# Mutating an antibody Fv against a bacterial PRD domain-containing protein

The target is a bacterial PRD domain-containing protein, or one domain of it: MNLETRLEILHSSSVIDTDTKDIMVKIINMFKDKYNIILTEENASMMVTHISMAIMRVKNNEDIKSIDVAAYQEVLENENYEKVLEIYDDILAISNISFPEDEKKYILVNICVILENI

The starting Fv, numbered sequentially along each chain, is: VH: EVQLVQSGAEVKKPGESLKISCKGSGYFTFGYAIGWVRQMPGKGLEWMGIIHHNLTNIRYSPSFQGQVTISADKSITTAYLQWSSLKASDTAMYYCARAFVVVGMIRFELWGQGTLVTVSS VL: DIVMTQTPLSSPVTLGQPASISCRSSQSLLNFYRMYMLSWLQQRPGQPPRLLIYENVFRHSGVPDRFSGSGAGTDFTLKISRVEAEDVGVYYCMQLIEYPFTFGGGTKVEIK

Predicted starting complex, target first:
């Protein structure tokens, strides 16, 4: 299966709205167009699911459980940290969402996982 | 060509110690963990525990807590399963599996070939 | 611990015919992302387990599209639309929502 199928399942089950699905397609395309990174179900299923749900949580004023401190510390110490932040800023620009700090940390972890495994 | 390679079959006596290994064809990377699964002869699968890539987050099934030790050596990308004193009931096939883990989502996508452990007097 | 109950214990199937395997959990497997944390594994004779389906509905890379997962709440199904000789083996469901992770008892698929 592929990421398009994942987004369609989330959308058709009313877990995400159409706007969120469209934002996620733009984010996937941005990885390819700007960073030459092809996102797949294998490398990005968790990031795609997490960001799409983070957008819905912000729209619904819902909180998220704080991330494990050790996982976030690994991001802060990662040699790719500056690139992780650059990609995060591009995601902000595409989504036009102001993510709370706890959401930001999860998104940074997910980006870091992608960069470590490509 | 990513694969998990486990150490060879073991024949032991009750009371002996044993340490079996599971080596990745790469290394522990951020977002991964190694789990251990037991399969007794003719039986199903039992999850024993998991060690995350940072080596400090180790979780055991209650059935195996205190019965085995899970550890790893990052420098040689190897996870270990260890008994201090084997019992005949430890006779089983033992699998390692690499989990892709991001907070709240997990799947065991890559499995080792298994290590047969036989414990008999 | 979450109990995973599989039926049937054995599923003899004519080549080219469908097979259906049921898995029931003692609790909901829905995570806060609204995904069911259920995997399906295949164990061919003499081989290690192999991931088929994760998160109830997603086929793992390299798994033929004749395998599909469905279900909701506590009731899940693995379907093989056309059984082939290579599909012989034992199939396990596995919950991944909470520790300890637990497996169903297995369903043997065999050619009759």
């Amino acid at each position: 299966m592929n990421l398009e199928t994942r987004l369609e399942i989330l959308h058709s089950s009313s877990v995400i709205d159409t706007d969120t699905k469209d934002i996620m397609v733009k984010i996937i395309n941005m990885f390819k167009d700007k960073y030459n990174i092809i996102l797949t179900e294998e490398n990005a299923s968790m990031m795609v699911t997490h960001i799409s749900m983070a957008i819905m949580r912000v729209k619904n004023n819902e909180d998220i459980k704080s991330i494990d401190v050790a996982a976030y510390q690994e991001v802060l110490e990662n040699e790719n940290y500056e690139k992780v932040l650059e990609i995060y800023d591009d995601i902000l620009a595409i989504s036009n969402i102001s993510f709370p700090e706890d959401e930001k940390k999860y998104i940074l972890v997910n980006i870091c996982v992608i960069l470590e495994n490509i | 060509e990513v694969q998990l390679v486990q150490s060879g079959a073991e024949v032991k006596k009750p009371g002996e110690s044993l340490k079996i290994s599971c080596k990745g064809s790469g290394y522990f990377t951020f977002g991964y963990a190694i789990g251990w699964v037991r399969q007794m002869p003719g039986k199903g699968l039992e999850w024993m525990g998991i060690i995350h890539h940072n080596l400090t987050n180790i979780r055991y099934s209650p059935s195996f807590q205190g019965q085995v030790t899970i550890s790893a050596d990052k420098s040689i990308t190897t996870a270990y399963l260890q008994w201090s004193s084997l019992k005949a009931s430890d006779t089983a096939m033992y699998y390692c599996a690499r989990a892709f883990v991001v907070v709240g989502m997990i799947r065991f996508e890559l499995w080792g070939q298994g290590t047969l452990v036989t414990v008999s007097s | 611990d979450i109990v995973m109950t599989q039926t049937p214990l054995s599923s003899p199937v004519t080549l080219g015919q469908p097979a259906s395997i049921s898995c029931r959990s003692s609790q909901s497997l829905l995570n806060f992302y609204r995904m069911y944390m259920l995997s399906w594994l295949q164990q061919r004779p003499g081989q290690p387990p192999r991931l088929l389906i994760y998160e109830n509905v997603f086929r793992h890379s390299g798994v033929p599209d004749r395998f599909s997962g469905s279900g909701a709440g506590t009731d899940f199904t693995l379907k093989i639309s056309r059984v082939e000789a290579e599909d012989v083996g034992v199939y396990y469901c596995m919950q991944l929502i909470e520790y300890p992770f637990t497996f169903g008892g297995g369903t043997k698929v065999e050619i009759k």

All structures and changes in binding described here are computed predictions, not measurements.

1. Relative to the starting design, isoleucine in place of VH Val101 leaves the predicted association with the target about the same. Neither side chain at this CDR-H3 position makes steady contact with the target. New contacts elsewhere, from VH Phe30 to target Glu116 and from VH Asn54 to target Glu74, bring no evident benefit, and valine stays.

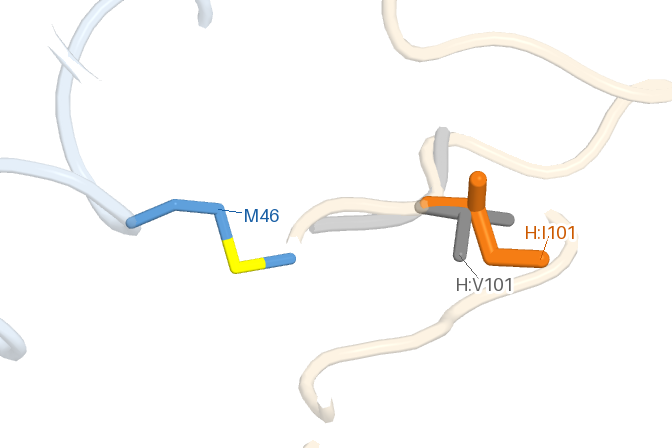
Isoleucine (orange) in place of VH Val101 (gray), with target Met46 (blue). Throughout, dashed lines are the polar contacts of just the one model drawn; the discussion ignores those that don't recur across predictions.

2. With leucine in place of VH Val102, the binder is expected to show roughly the affinity of the starting design. Both residues lie against target Met46, while leucine exchanges target Val113 for Val109. One hydrophobic contact appears to be worth about as much as the other, and valine is retained.

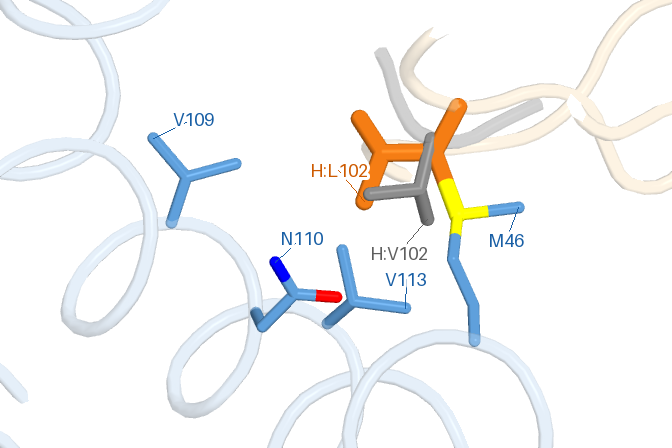
Leucine in place of VH Val102, with target Met46, Val109, Asn110 and Val113.

3. With arginine in place of VL Glu55, predicted binding is far worse. The CDR-L2 glutamate forms a salt bridge with target Arg6, whereas the mutant cannot be placed reliably on the target. Reversing the charge probably removes an important attraction and may add repulsion. The mutation is discarded.

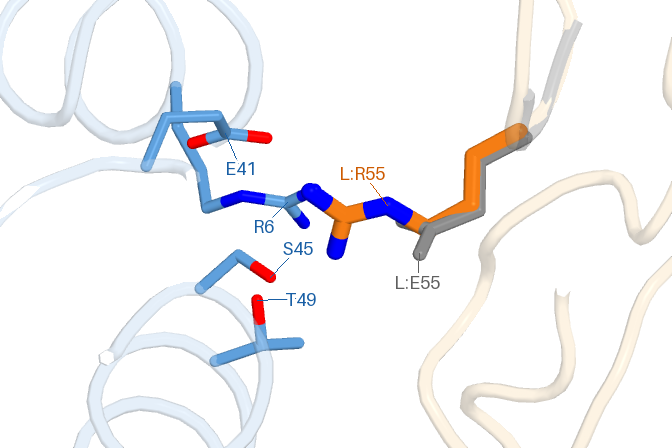
Arginine in place of VL Glu55, superimposed on the earlier design's pose, with target Arg6, Glu41, Ser45 and Thr49.

4. Glutamine in place of VL Glu55 gives far weaker predicted binding than the starting design. Again the position of the binder is uncertain. Glutamine has nearly the shape of glutamate but no charge, which suggests that losing the salt bridge to target Arg6 is costly even without repulsion. Glutamate stays.

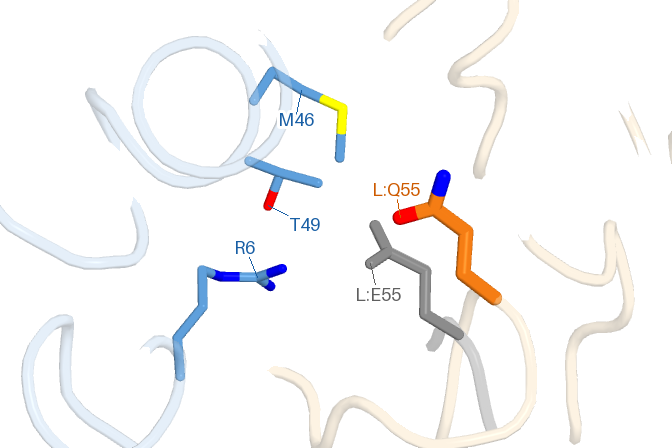
Glutamine in place of VL Glu55, with target Arg6, Met46 and Thr49.

5. Relative to the starting design, methionine in place of VH Phe30 greatly strengthens the predicted association. In CDR-H1, phenylalanine rests against target Glu74, Val109, Cys112 and Val113. Methionine trades Val109 for Glu116, and its backbone forms hydrogen bonds to target Glu116 and Asn117. A flexible side chain may let the loop settle against this helical surface better than a rigid ring does. This becomes the best design so far.

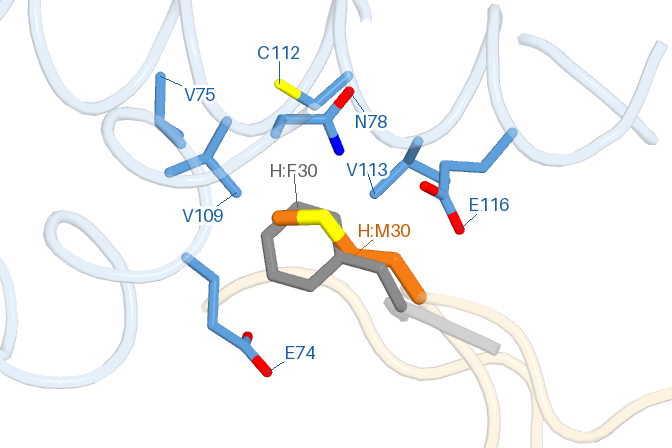
Methionine in place of VH Phe30, with target Glu74, Val109, Cys112, Val113 and Glu116.

6. With lysine in place of VH Phe100 and leucine in place of VH Val103, the binder is expected to gain affinity over the best design so far. Lysine keeps contact with target Met46 but gives up Val113. Leucine keeps target Ile67 and Tyr106 and also reaches Val109. Fuller coverage of this hydrophobic patch may help, although the effects of the two CDR-H3 mutations cannot be separated. Both are carried forward.

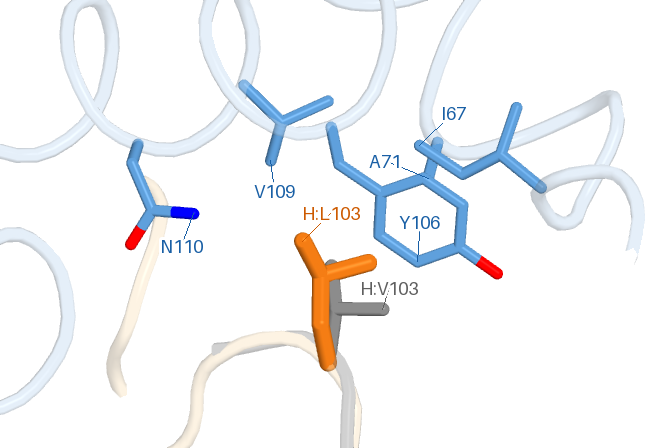
Leucine in place of VH Val103, with target Ile67, Tyr106 and Val109.

7. With glycine in place of VL Met35 and leucine in place of VL Tyr54, modelled binding is worse. Glycine loses the light contacts that the CDR-L1 methionine makes with target Arg6, Leu10 and Thr49. The framework tyrosine lies against target Glu41 and hydrogen-bonds to it, whereas leucine, lacking a hydroxyl, only grazes target Arg6. Either loss could be responsible, and neither mutation is kept.

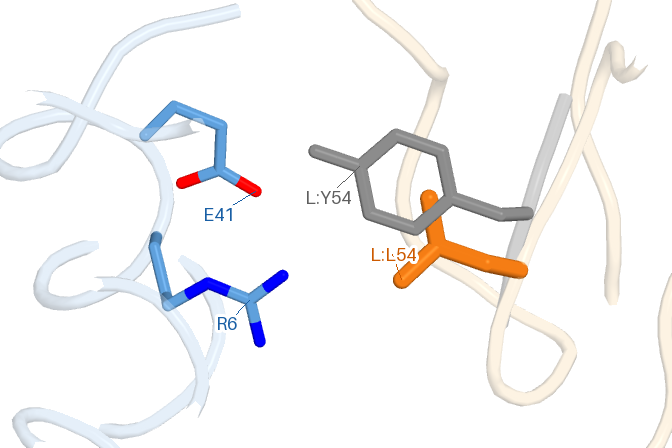
Leucine in place of VL Tyr54, with target Arg6 and Glu41.

8. Histidine in place of VL Phe58, together with tryptophan in place of VL Ser61, gives weaker predicted binding than the best design so far. In CDR-L2, phenylalanine covers target Met1, Arg6 and Ile9, while the smaller, more polar histidine retains only Arg6. Tryptophan meets target Glu42 more fully than serine does, but the lost hydrophobic packing may matter more. The pair is dropped.

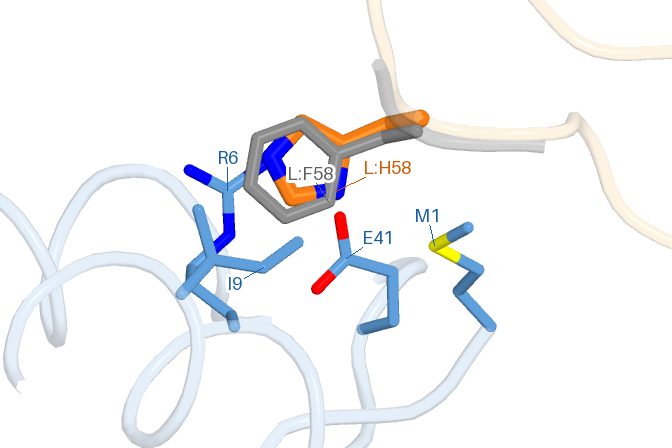
Histidine in place of VL Phe58, with target Met1, Arg6, Ile9 and Glu41.

9. Relative to the best design so far, aspartate in place of VL Arg59 and lysine in place of VL Ser61 leave the predicted association essentially unaltered. Aspartate loses most of the arginine's contact with target Met1, while lysine turns a marginal contact with target Glu42 into a salt bridge. The effects may cancel, or both may be small. Neither mutation is adopted.

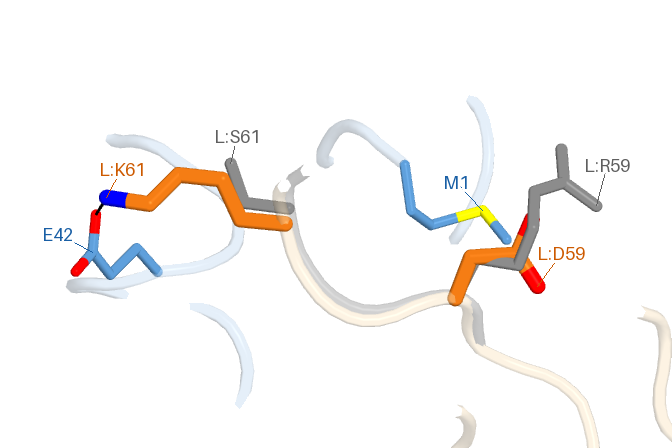
Aspartate in place of VL Arg59 and lysine in place of VL Ser61, with target Met1 and Glu42.

10. With phenylalanine in place of VH Gly31 and threonine in place of VL Ser61, the binder is expected to show a large loss in affinity. Phenylalanine presses against target Val113, which glycine only brushes, and threonine gains a hydrogen bond to target Glu42. However, VH Thr29 loses its hydrogen bond to target Asn117, and VH Met30 loses its contact with target Val109 and its backbone bond to Glu116. The bulky ring may displace CDR-H1, though it is not tested alone. Both mutations are discarded.

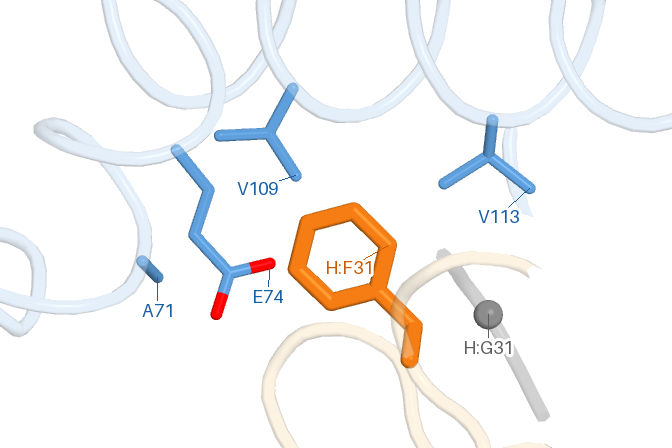
Phenylalanine in place of VH Gly31, with target Ala71, Glu74, Val109 and Val113.

11. With aspartate in place of VL Tyr33, computed binding is better. The CDR-L1 tyrosine contacts target Thr49, His50 and Met53 and hydrogen-bonds to His50. Aspartate gives up Thr49, preserves the rest and adds a salt bridge to target Arg57. This charge pairing plausibly explains the gain, although contacts also shift in CDR-H1 and CDR-H3. The mutation joins the best design so far.

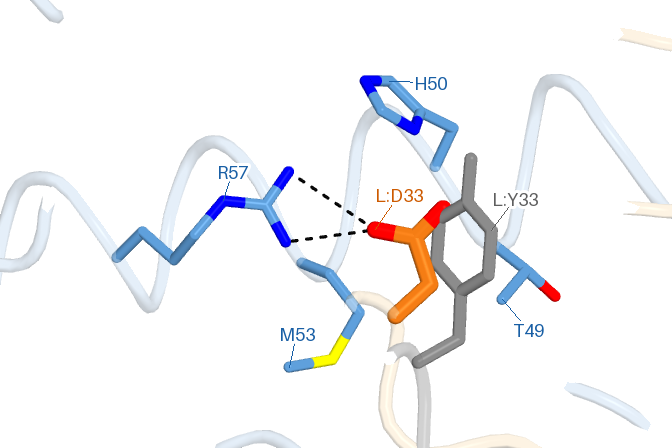
Aspartate in place of VL Tyr33, with target Thr49, His50, Met53 and Arg57.

12. Methionine in place of VH Leu103 is predicted to be about equivalent to the best design so far. Both side chains sit against target Ile67, Tyr106 and Val109, suggesting that this patch accepts either of two similarly sized hydrophobic residues. Leucine stays.

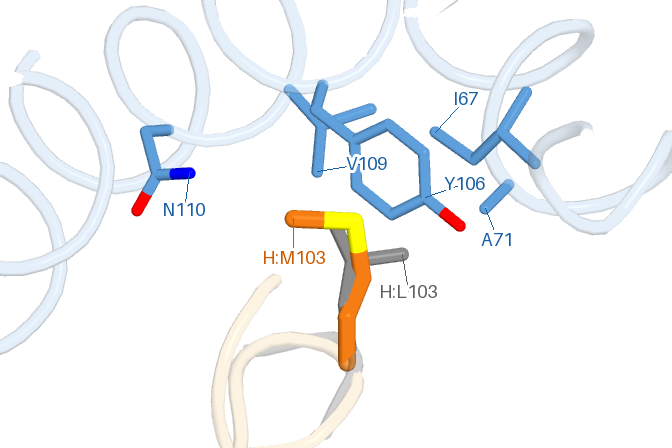
Methionine in place of VH Leu103, with target Ile67, Tyr106 and Val109.

13. Relative to the best design so far, arginine in place of VH Met30 and glycine in place of VH Leu103 weaken the predicted association. Arginine preserves the methionine's contacts and adds salt bridges to target Glu74 and Glu116. Glycine loses target Ile67 and Val109 and scarcely reaches Tyr106. Uncovering the hydrophobic patch may cost more than the charge pairs return, but neither mutation is tested alone. Both are dropped.

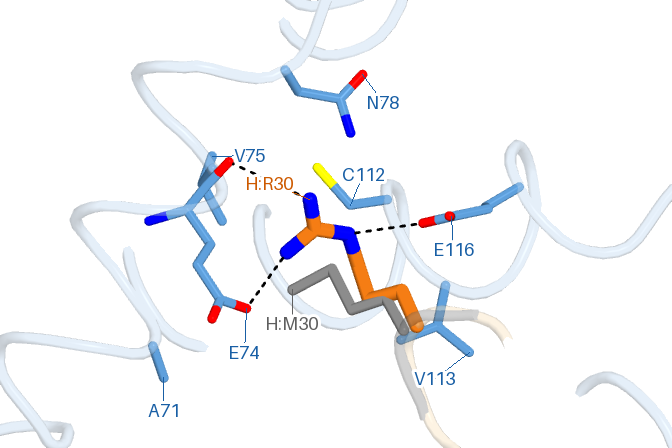
Arginine in place of VH Met30, with target Glu74, Cys112, Val113 and Glu116.

14. With asparagine in place of VH Thr29, the binder is expected to roughly match the best design so far in affinity. Threonine hydrogen-bonds to target Asn117, and asparagine to the backbone of target Glu116. The exchange appears even, and threonine is retained.

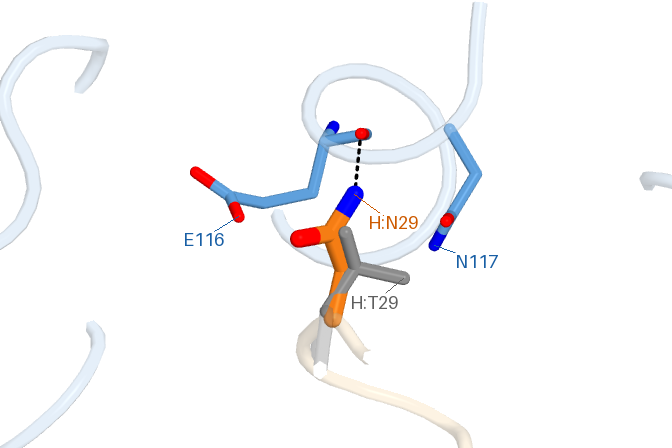
Asparagine in place of VH Thr29, with target Glu116 and Asn117.

The best design overall is design 11, which carries VH Met30, Lys100 and Leu103 and VL Asp33. Its interface is modelled with confidence, and it is predicted to bind far better than the starting design.

Its sequence is: VH: EVQLVQSGAEVKKPGESLKISCKGSGYFTMGYAIGWVRQMPGKGLEWMGIIHHNLTNIRYSPSFQGQVTISADKSITTAYLQWSSLKASDTAMYYCARAKVVLGMIRFELWGQGTLVTVSS VL: DIVMTQTPLSSPVTLGQPASISCRSSQSLLNFDRMYMLSWLQQRPGQPPRLLIYENVFRHSGVPDRFSGSGAGTDFTLKISRVEAEDVGVYYCMQLIEYPFTFGGGTKVEIK

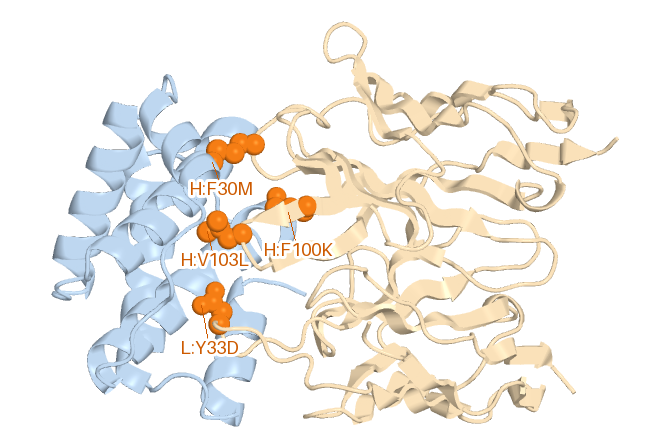
The final complex, with the target in pale blue, the binder in pale orange and the side chains that differ from the start as orange spheres.

Against this target, the predictions favor acidic residues at VL positions 55 and 33, opposite target Arg6 and Arg57. They also favor flexible methionine over phenylalanine at VH position 30, beside target Cys112 and Val113. Leucine or methionine suits VH position 103, covering target Ile67, Tyr106 and Val109, although leucine's predicted gain is shared with VH Lys100. Valine or leucine serves at VH position 102, against target Met46, and a small hydrogen-bonding residue serves at VH position 29.

The clearest change to avoid is neutralizing or reversing the charge of VL Glu55. On the less certain evidence of paired mutations, the predictions also favor keeping the aromatic VL Tyr54 and Phe58, avoiding bulk at VH Gly31, and avoiding glycine at VH position 103 and VL position 35. An added salt bridge or hydrogen bond need not improve predicted binding when existing contacts are lost alongside it.